Student: The target is the head-tail adaptor protein from Paracoccus.

Target sequence: MFTSNNLMRSATFFQPIKGRDADGKRIIEEVERFTVPAGLKPLRGGESVMQARLTARSPAIVTVMADSRTRTVTSEWVLLISGRRYEAKEDPRESEDFSLLELLVEAVG

Starting binder: SDIRERYEQVRDPEDAKRLFRAVKEEIERLDLEKYSEEVRRLARAVLFLLEWLEQEEDVEREVIEYLFERILELYEKIEQQ

The two are predicted to dock like this:
């Protein structure tokens, strides 16, 4: 049985959008879309992809309430939580028992 | 209605925590089997967030506001059923 490591924090979501900088160079702009409360659960040990794929990354599960905004999140979106940058590694998975979405995210370091 | 008025009386984080404890107890007393699946899922999600909130000493204002909007949504849906 897991002891809770879950932290409730504001998570700001950014959508990667193709655009151009002031010089006309192609870039990917991370556009801020919304901020919602999120549970953050670091993945540690046998229930995670960590055992098979650890490469000095910090994988975690982010949980948010499901609504019209959070359902727009897909892989490659960026999250900022407590000053730390995370990247969504897969599309969100909706919980059957709750109106919640779970996202696998990773931060470097 | 009533829940919105109660929230408008909140002036600081301690007031918010007191309100949220009361709301949690009110939701826990509901017979959720009487309500639609939509209401049951929202109620369970709100309870999940309220339980996490109880474990936090520092709660960001944005989290408080978000949670209240979800509580308001829940109460309005209950009144419609």

Tutor: Every structure and outcome here is predicted by a model, and none is measured.

Student: What does R70->W do, in the binder's helix 4?

Tutor: The starting binder has no reliable placement on the target, so R70 has no known partners. The mutant is predicted to bind worse, but its placement is also uncertain, and contacts cannot explain why. The starting design remains the incumbent, our best so far.

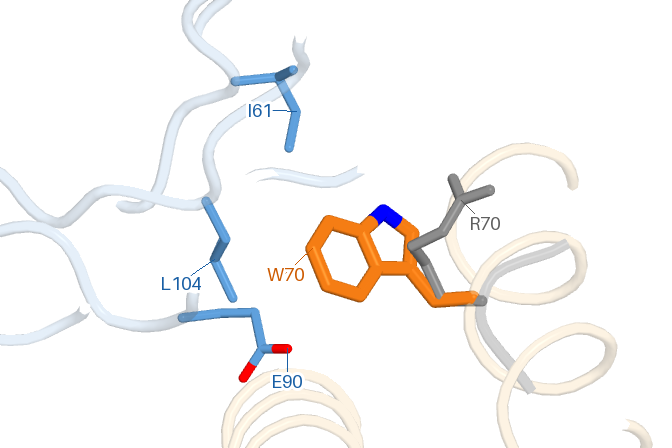
R70->W near target I61, E90 and L104, with the old binder overlaid on the new pose; close-ups show the old side chain gray, the new orange and target residues blue. Each close-up shows one of several predicted models, with close polar atoms joined by dashes; the text follows the consensus of the predictions, so the two can differ.

Student: And E62->T, in the same helix?

Tutor: E62 has no dependable contacts either. Predicted affinity is about the same, and the binder still finds no definite site, so the incumbent stays.

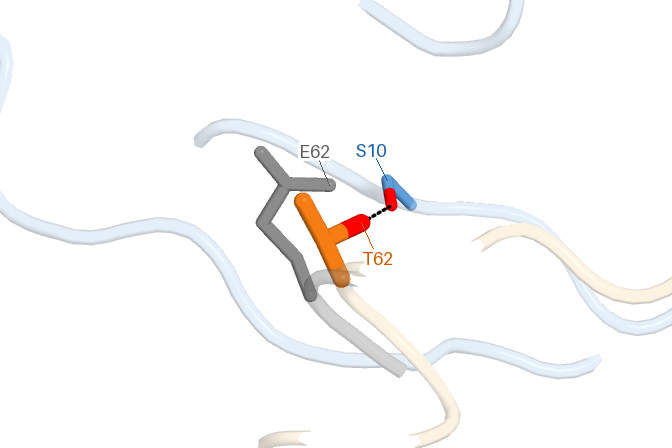
E62->T beside target S10.

Student: What about L49->F, in helix 3?

Tutor: L49 likewise has no assignable partners. This design is predicted to bind far better and becomes the incumbent. The binder now settles into place, with F49 against target M8, P37, V64, M65 and L100. The larger, flat ring probably fills this hydrophobic patch better than leucine can.

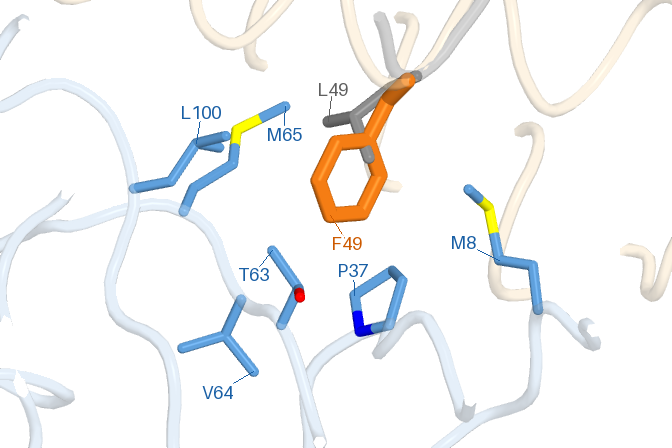
L49->F among target M8, P37, T63, V64, M65 and L100.

Student: Suppose the ring on that patch gives way to glutamine, F49->Q.

Tutor: The result is expected to be a much weaker binder, and its placement becomes uncertain again. A polar amide is costly to bury among nonpolar side chains, which likely explains the loss. F49 stays.

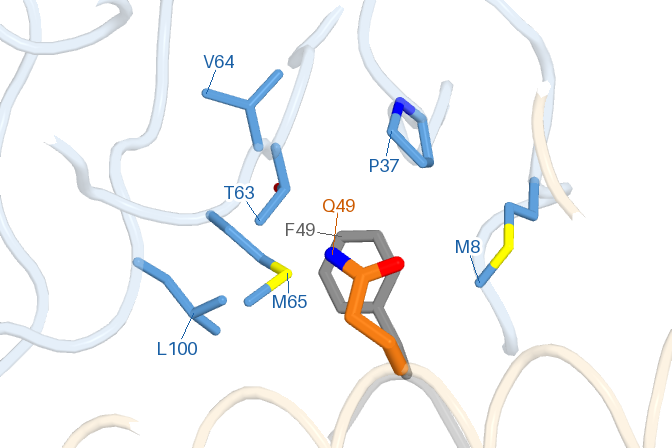
F49->Q with target M8, P37, T63, V64, M65 and L100.

Student: How does E60->R fare?

Tutor: E60, in a binder loop, lies against target R9 and hydrogen-bonds to target S10, including its backbone. Predicted affinity is lower, so the mutation is dropped. R60 only grazes S10, although binder Y66 gains a hydrogen bond to target D67. A positive charge is probably unwelcome so near the target's positive R9.

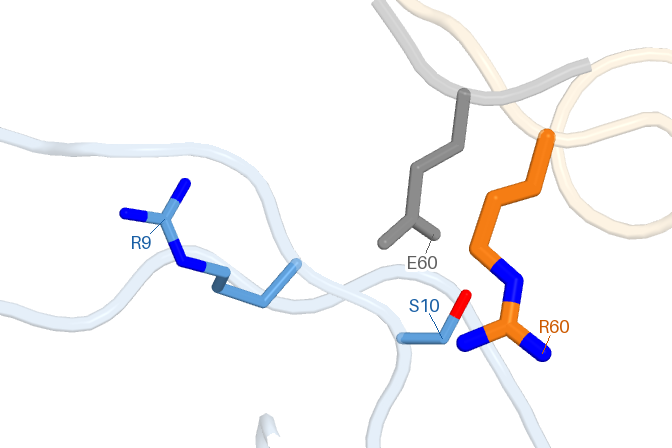
E60->R near target R9 and S10.

Student: What happens with V46->I, in helix 3?

Tutor: V46 just brushes target M65. The design is predicted to bind better, and the new incumbent carries I46 with F49. Isoleucine also makes only light contact with M65, so the contacts don't explain the gain. Its extra carbon might improve local packing.

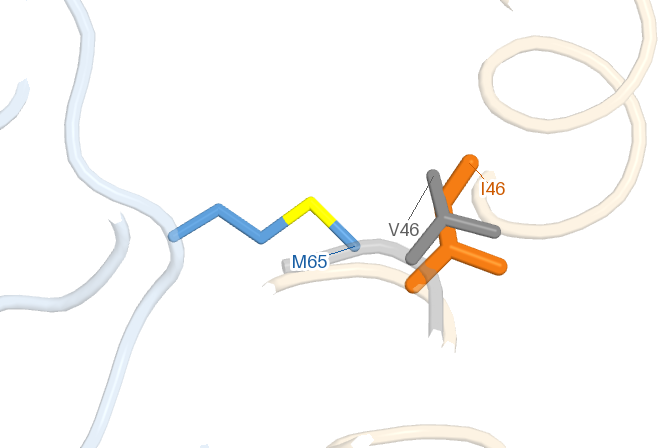
V46->I beside target M65.

Student: And L53->I/Y66->L together?

Tutor: L53, in helix 3, skims target M8, while Y66, in helix 4, rests on target V36, P37 and M65. The pair is expected to give a stronger binder, and both mutations are kept. I53 still hardly reaches M8, but L66 sits against target strand residues S10, T35, V36 and P37.

Elsewhere, binder I46 now presses on target M65, binder F49 reaches target A38, and binder R44 hydrogen-bonds to the backbone of target D97. Binder E56 loses its salt bridge to target R9, and binder E60 loses its packing on R9 and its bond to the target S10 backbone. The smaller leucine may let the helices seat more closely, but neither mutation can be credited alone.

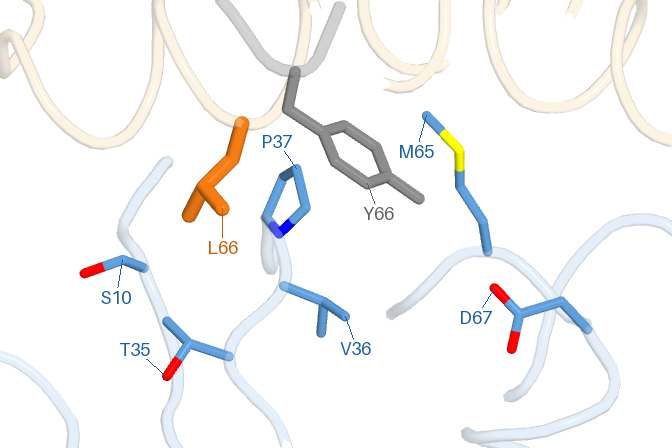
Y66->L with target S10, T35, V36, P37, M65 and D67.

Student: F49 and L66 each cover a largely nonpolar surface, then. What does F49->Q/L66->T do?

Tutor: By the model, it is far less likely to bind, and no reliable arrangement emerges. The incumbent stands. F49->Q caused a similar collapse by itself, so losing the ring may be explanation enough, and threonine's share is unknown.

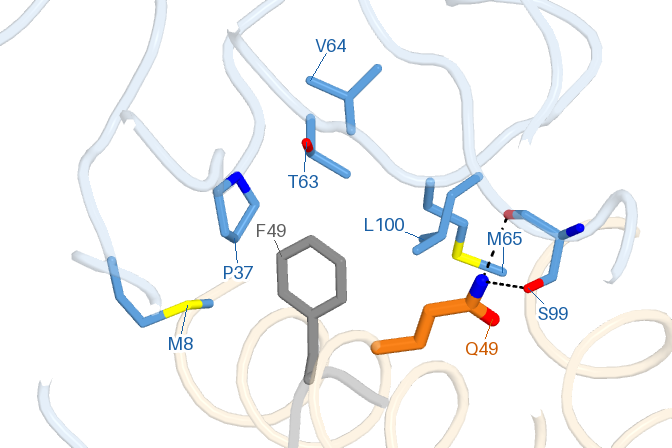
F49->Q amid target M8, P37, T63, V64, M65, S99 and L100.

Student: What about the loop mutation E56->Q?

Tutor: E56 leans on target M8 and hydrogen-bonds to its backbone. Predicted affinity is essentially unchanged, so E56 is retained. Q56 keeps both contacts and adds a bond to the backbone of target N6. Binder I53 gains packing on M8, while binder W52 loses it on target L7. Glutamine has a similar shape and also forms hydrogen bonds, so the charge seems dispensable.

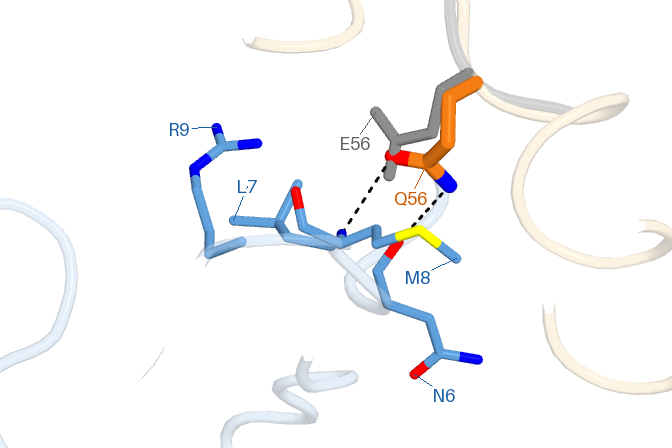
E56->Q alongside target N6, L7, M8 and R9.

Student: And I78->M, further along helix 4?

Tutor: I78 makes no consistent contact with the target. The design is predicted to bind about as well as the incumbent and is not adopted. Methionine finds no lasting partner either, presumably because this position lies outside the interface.

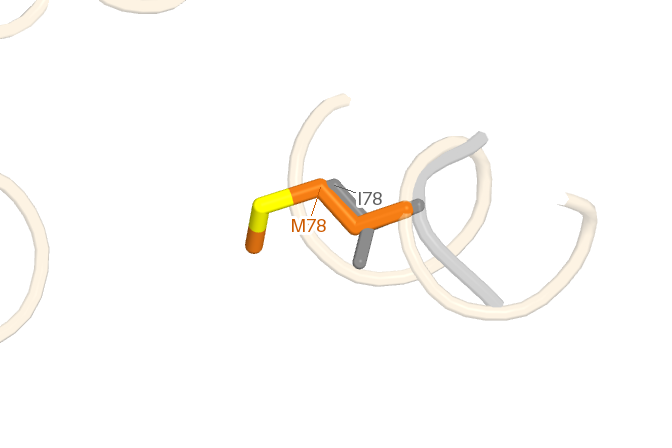
I78->M, with no target residue close enough to draw.

Student: What comes of A45->F/E62->R?

Tutor: A45, in helix 3, nestles against target M65 and S99, and E62 touches and hydrogen-bonds to target S10. This is expected to be a far weaker binder, so neither mutation is kept. The model can no longer place it with confidence. Phenylalanine may be too bulky for alanine's space, or arginine may be repelled by target R9, but the two effects cannot be separated.

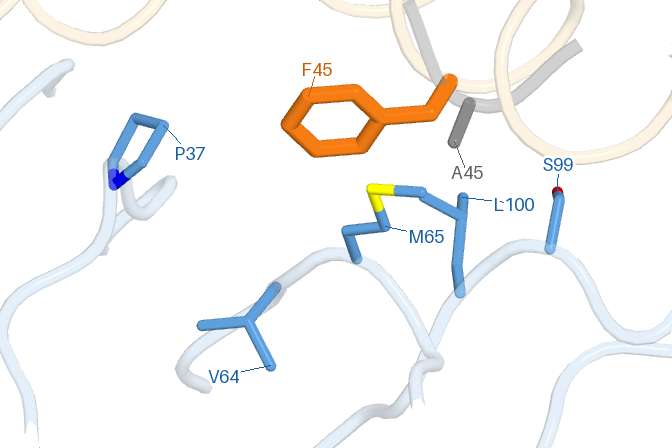
A45->F among target P37, V64, M65, S99 and L100.

Student: How about L66->A, where leucine covers target S10, T35, V36 and P37?

Tutor: Predicted affinity is much lower, and L66 stays. Alanine reaches only P37. Binder E60 regains packing on target R9, but binder R41 and W52 lose theirs on target S99 and L7 respectively, and binder E62 loses its hydrogen bond to S10. A methyl group is probably too small to span this surface, which loosens the wider interface.

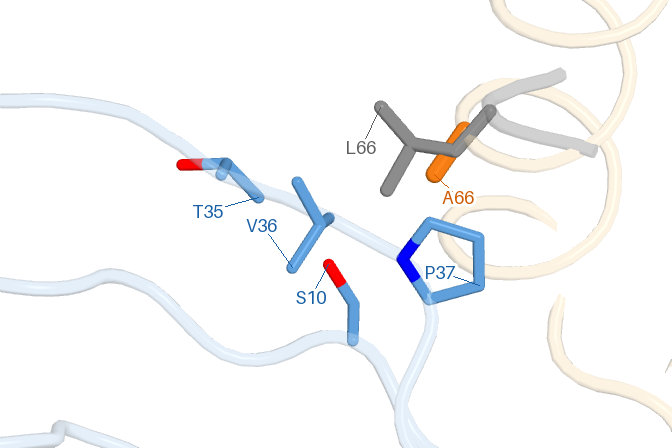
L66->A facing target S10, T35, V36 and P37.

Student: What does E60->N/L67->V do?

Tutor: In the incumbent, E60 forms a salt bridge with target R9, and L67, in helix 4, lightly touches target P37 and M65. By the model, the design is about equally likely to bind, so the incumbent holds. N60 has no stable partner, V67 rests on P37, and binder E56 takes up a salt bridge with R9. Those gains may compensate, or E60's bridge may simply matter little.

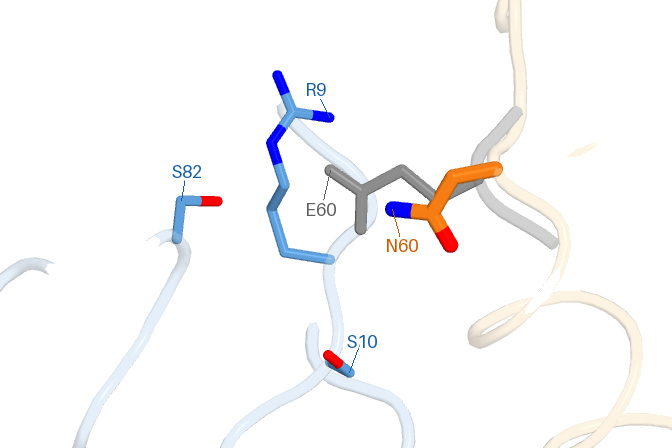
E60->N near target R9, S10 and S82.

Student: And E62->I/L66->A, changing both the glutamate bonded to target S10 and the leucine on the neighbouring strands?

Tutor: It is predicted to bind far worse and is set aside. I62 touches S10 without a hydrogen bond, A66 meets only target P37, and binder E60 loses its bridge to target R9. Since L66->A alone gave a large drop, the missing leucine is the likely cause.

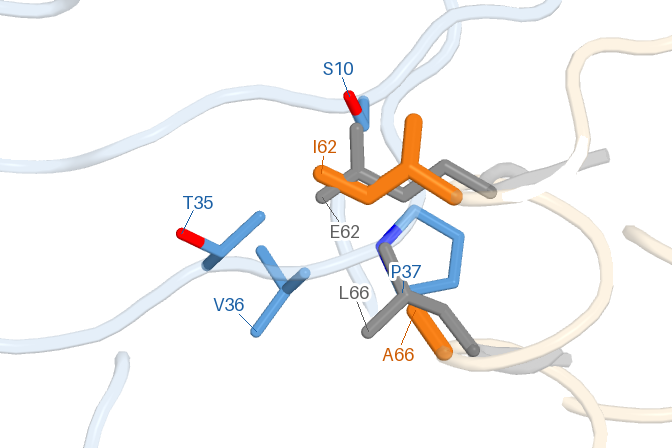
E62->I/L66->A with target S10, T35, V36 and P37.

Student: What about E60->K/L66->I, replacing the partner of target R9 and that same leucine?

Tutor: That is expected to be a weaker binder, leaving the incumbent in place. K60 merely grazes target S82, while binder E56 bridges to R9. I66 keeps target S10, V36 and P37 but misses T35. Repulsion from R9 would agree with E60->R, though isoleucine's different branching could also contribute.

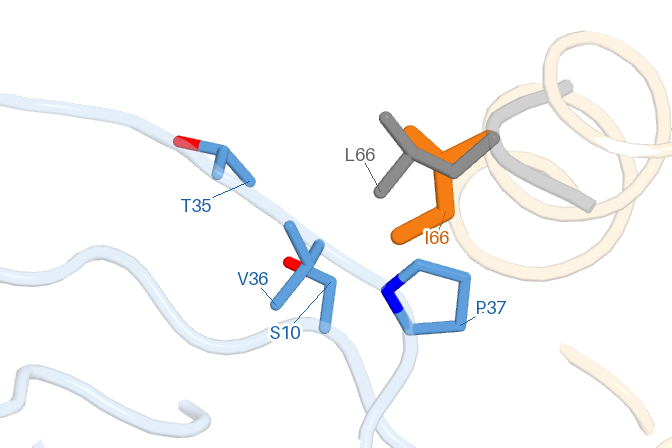
L66->I against target S10, T35, V36 and P37.

Student: How does E62->I do by itself, at the contact with target S10?

Tutor: Predicted affinity hardly moves, and the incumbent keeps E62. Isoleucine still lies against S10, but the hydrogen bond goes, as does binder E60's bridge to target R9. Neither seems essential, which supports blaming L66->A for the earlier pair's drop.

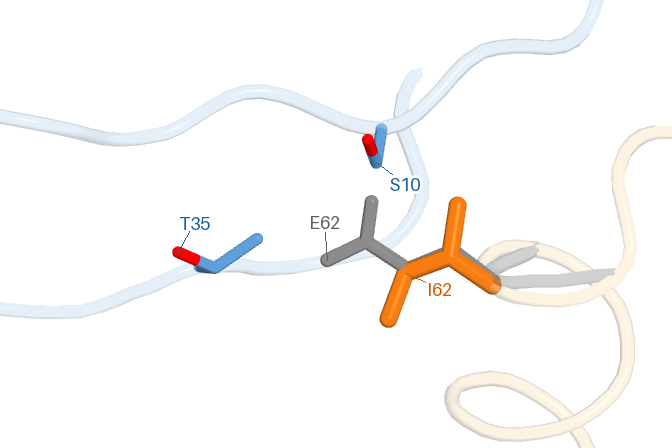
E62->I beside target S10 and T35.

Student: And R70->K?

Tutor: R70 lies along target M65 and forms a salt bridge with target D67, close to the like charge of target R69. The design is predicted to bind about equally well, so R70 remains. Lysine reproduces all of these interactions, probably because it too is a long chain with a positive tip.

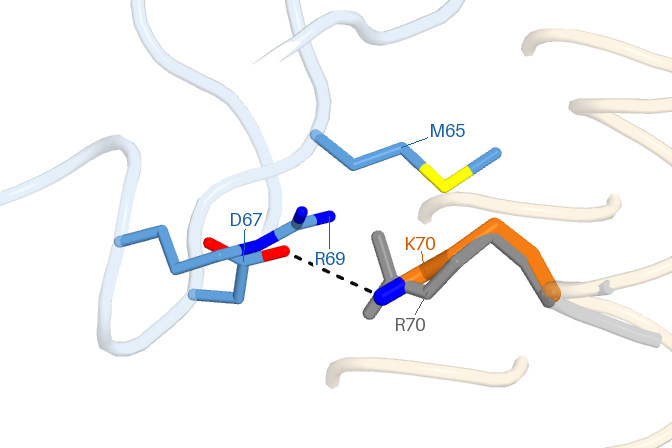
R70->K with target M65, D67 and R69.

Student: Which design comes out best overall?

Tutor: The incumbent, with V46->I/L49->F/L53->I/Y66->L. It is predicted to bind far better than the start, through a confidently modelled interface.

Its sequence: SDIRERYEQVRDPEDAKRLFRAVKEEIERLDLEKYSEEVRRLARAILFFLEWIEQEEDVEREVIELLFERILELYEKIEQQ

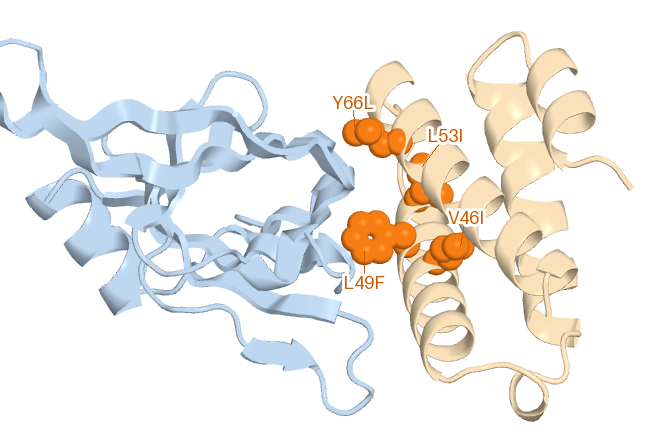
The whole final complex, with the target pale blue, the binder pale orange and side chains that differ from the start as orange spheres.

Student: So what does this target want from a binder?

Tutor: The predictions favor two hydrophobic anchors: phenylalanine at binder position 49, on the target patch around M8, P37, V64, M65 and L100, and leucine at 66, across target S10 and T35 to P37. Isoleucine is favored at 46, by target M65. Binder F48, W52 and V63 extend the packing, though they were never varied.

Around this core, binder R44, E60 and R70 pair with target D97, R9 and D67 respectively. Several polar positions appear forgiving, accepting glutamine at 56, isoleucine at 62 or lysine at 70.

The predictions argue against glutamine at 49, alanine at 66, a positive charge at 60, and phenylalanine at 45 combined with arginine at 62. Above all, they favor keeping both hydrophobic patches well filled.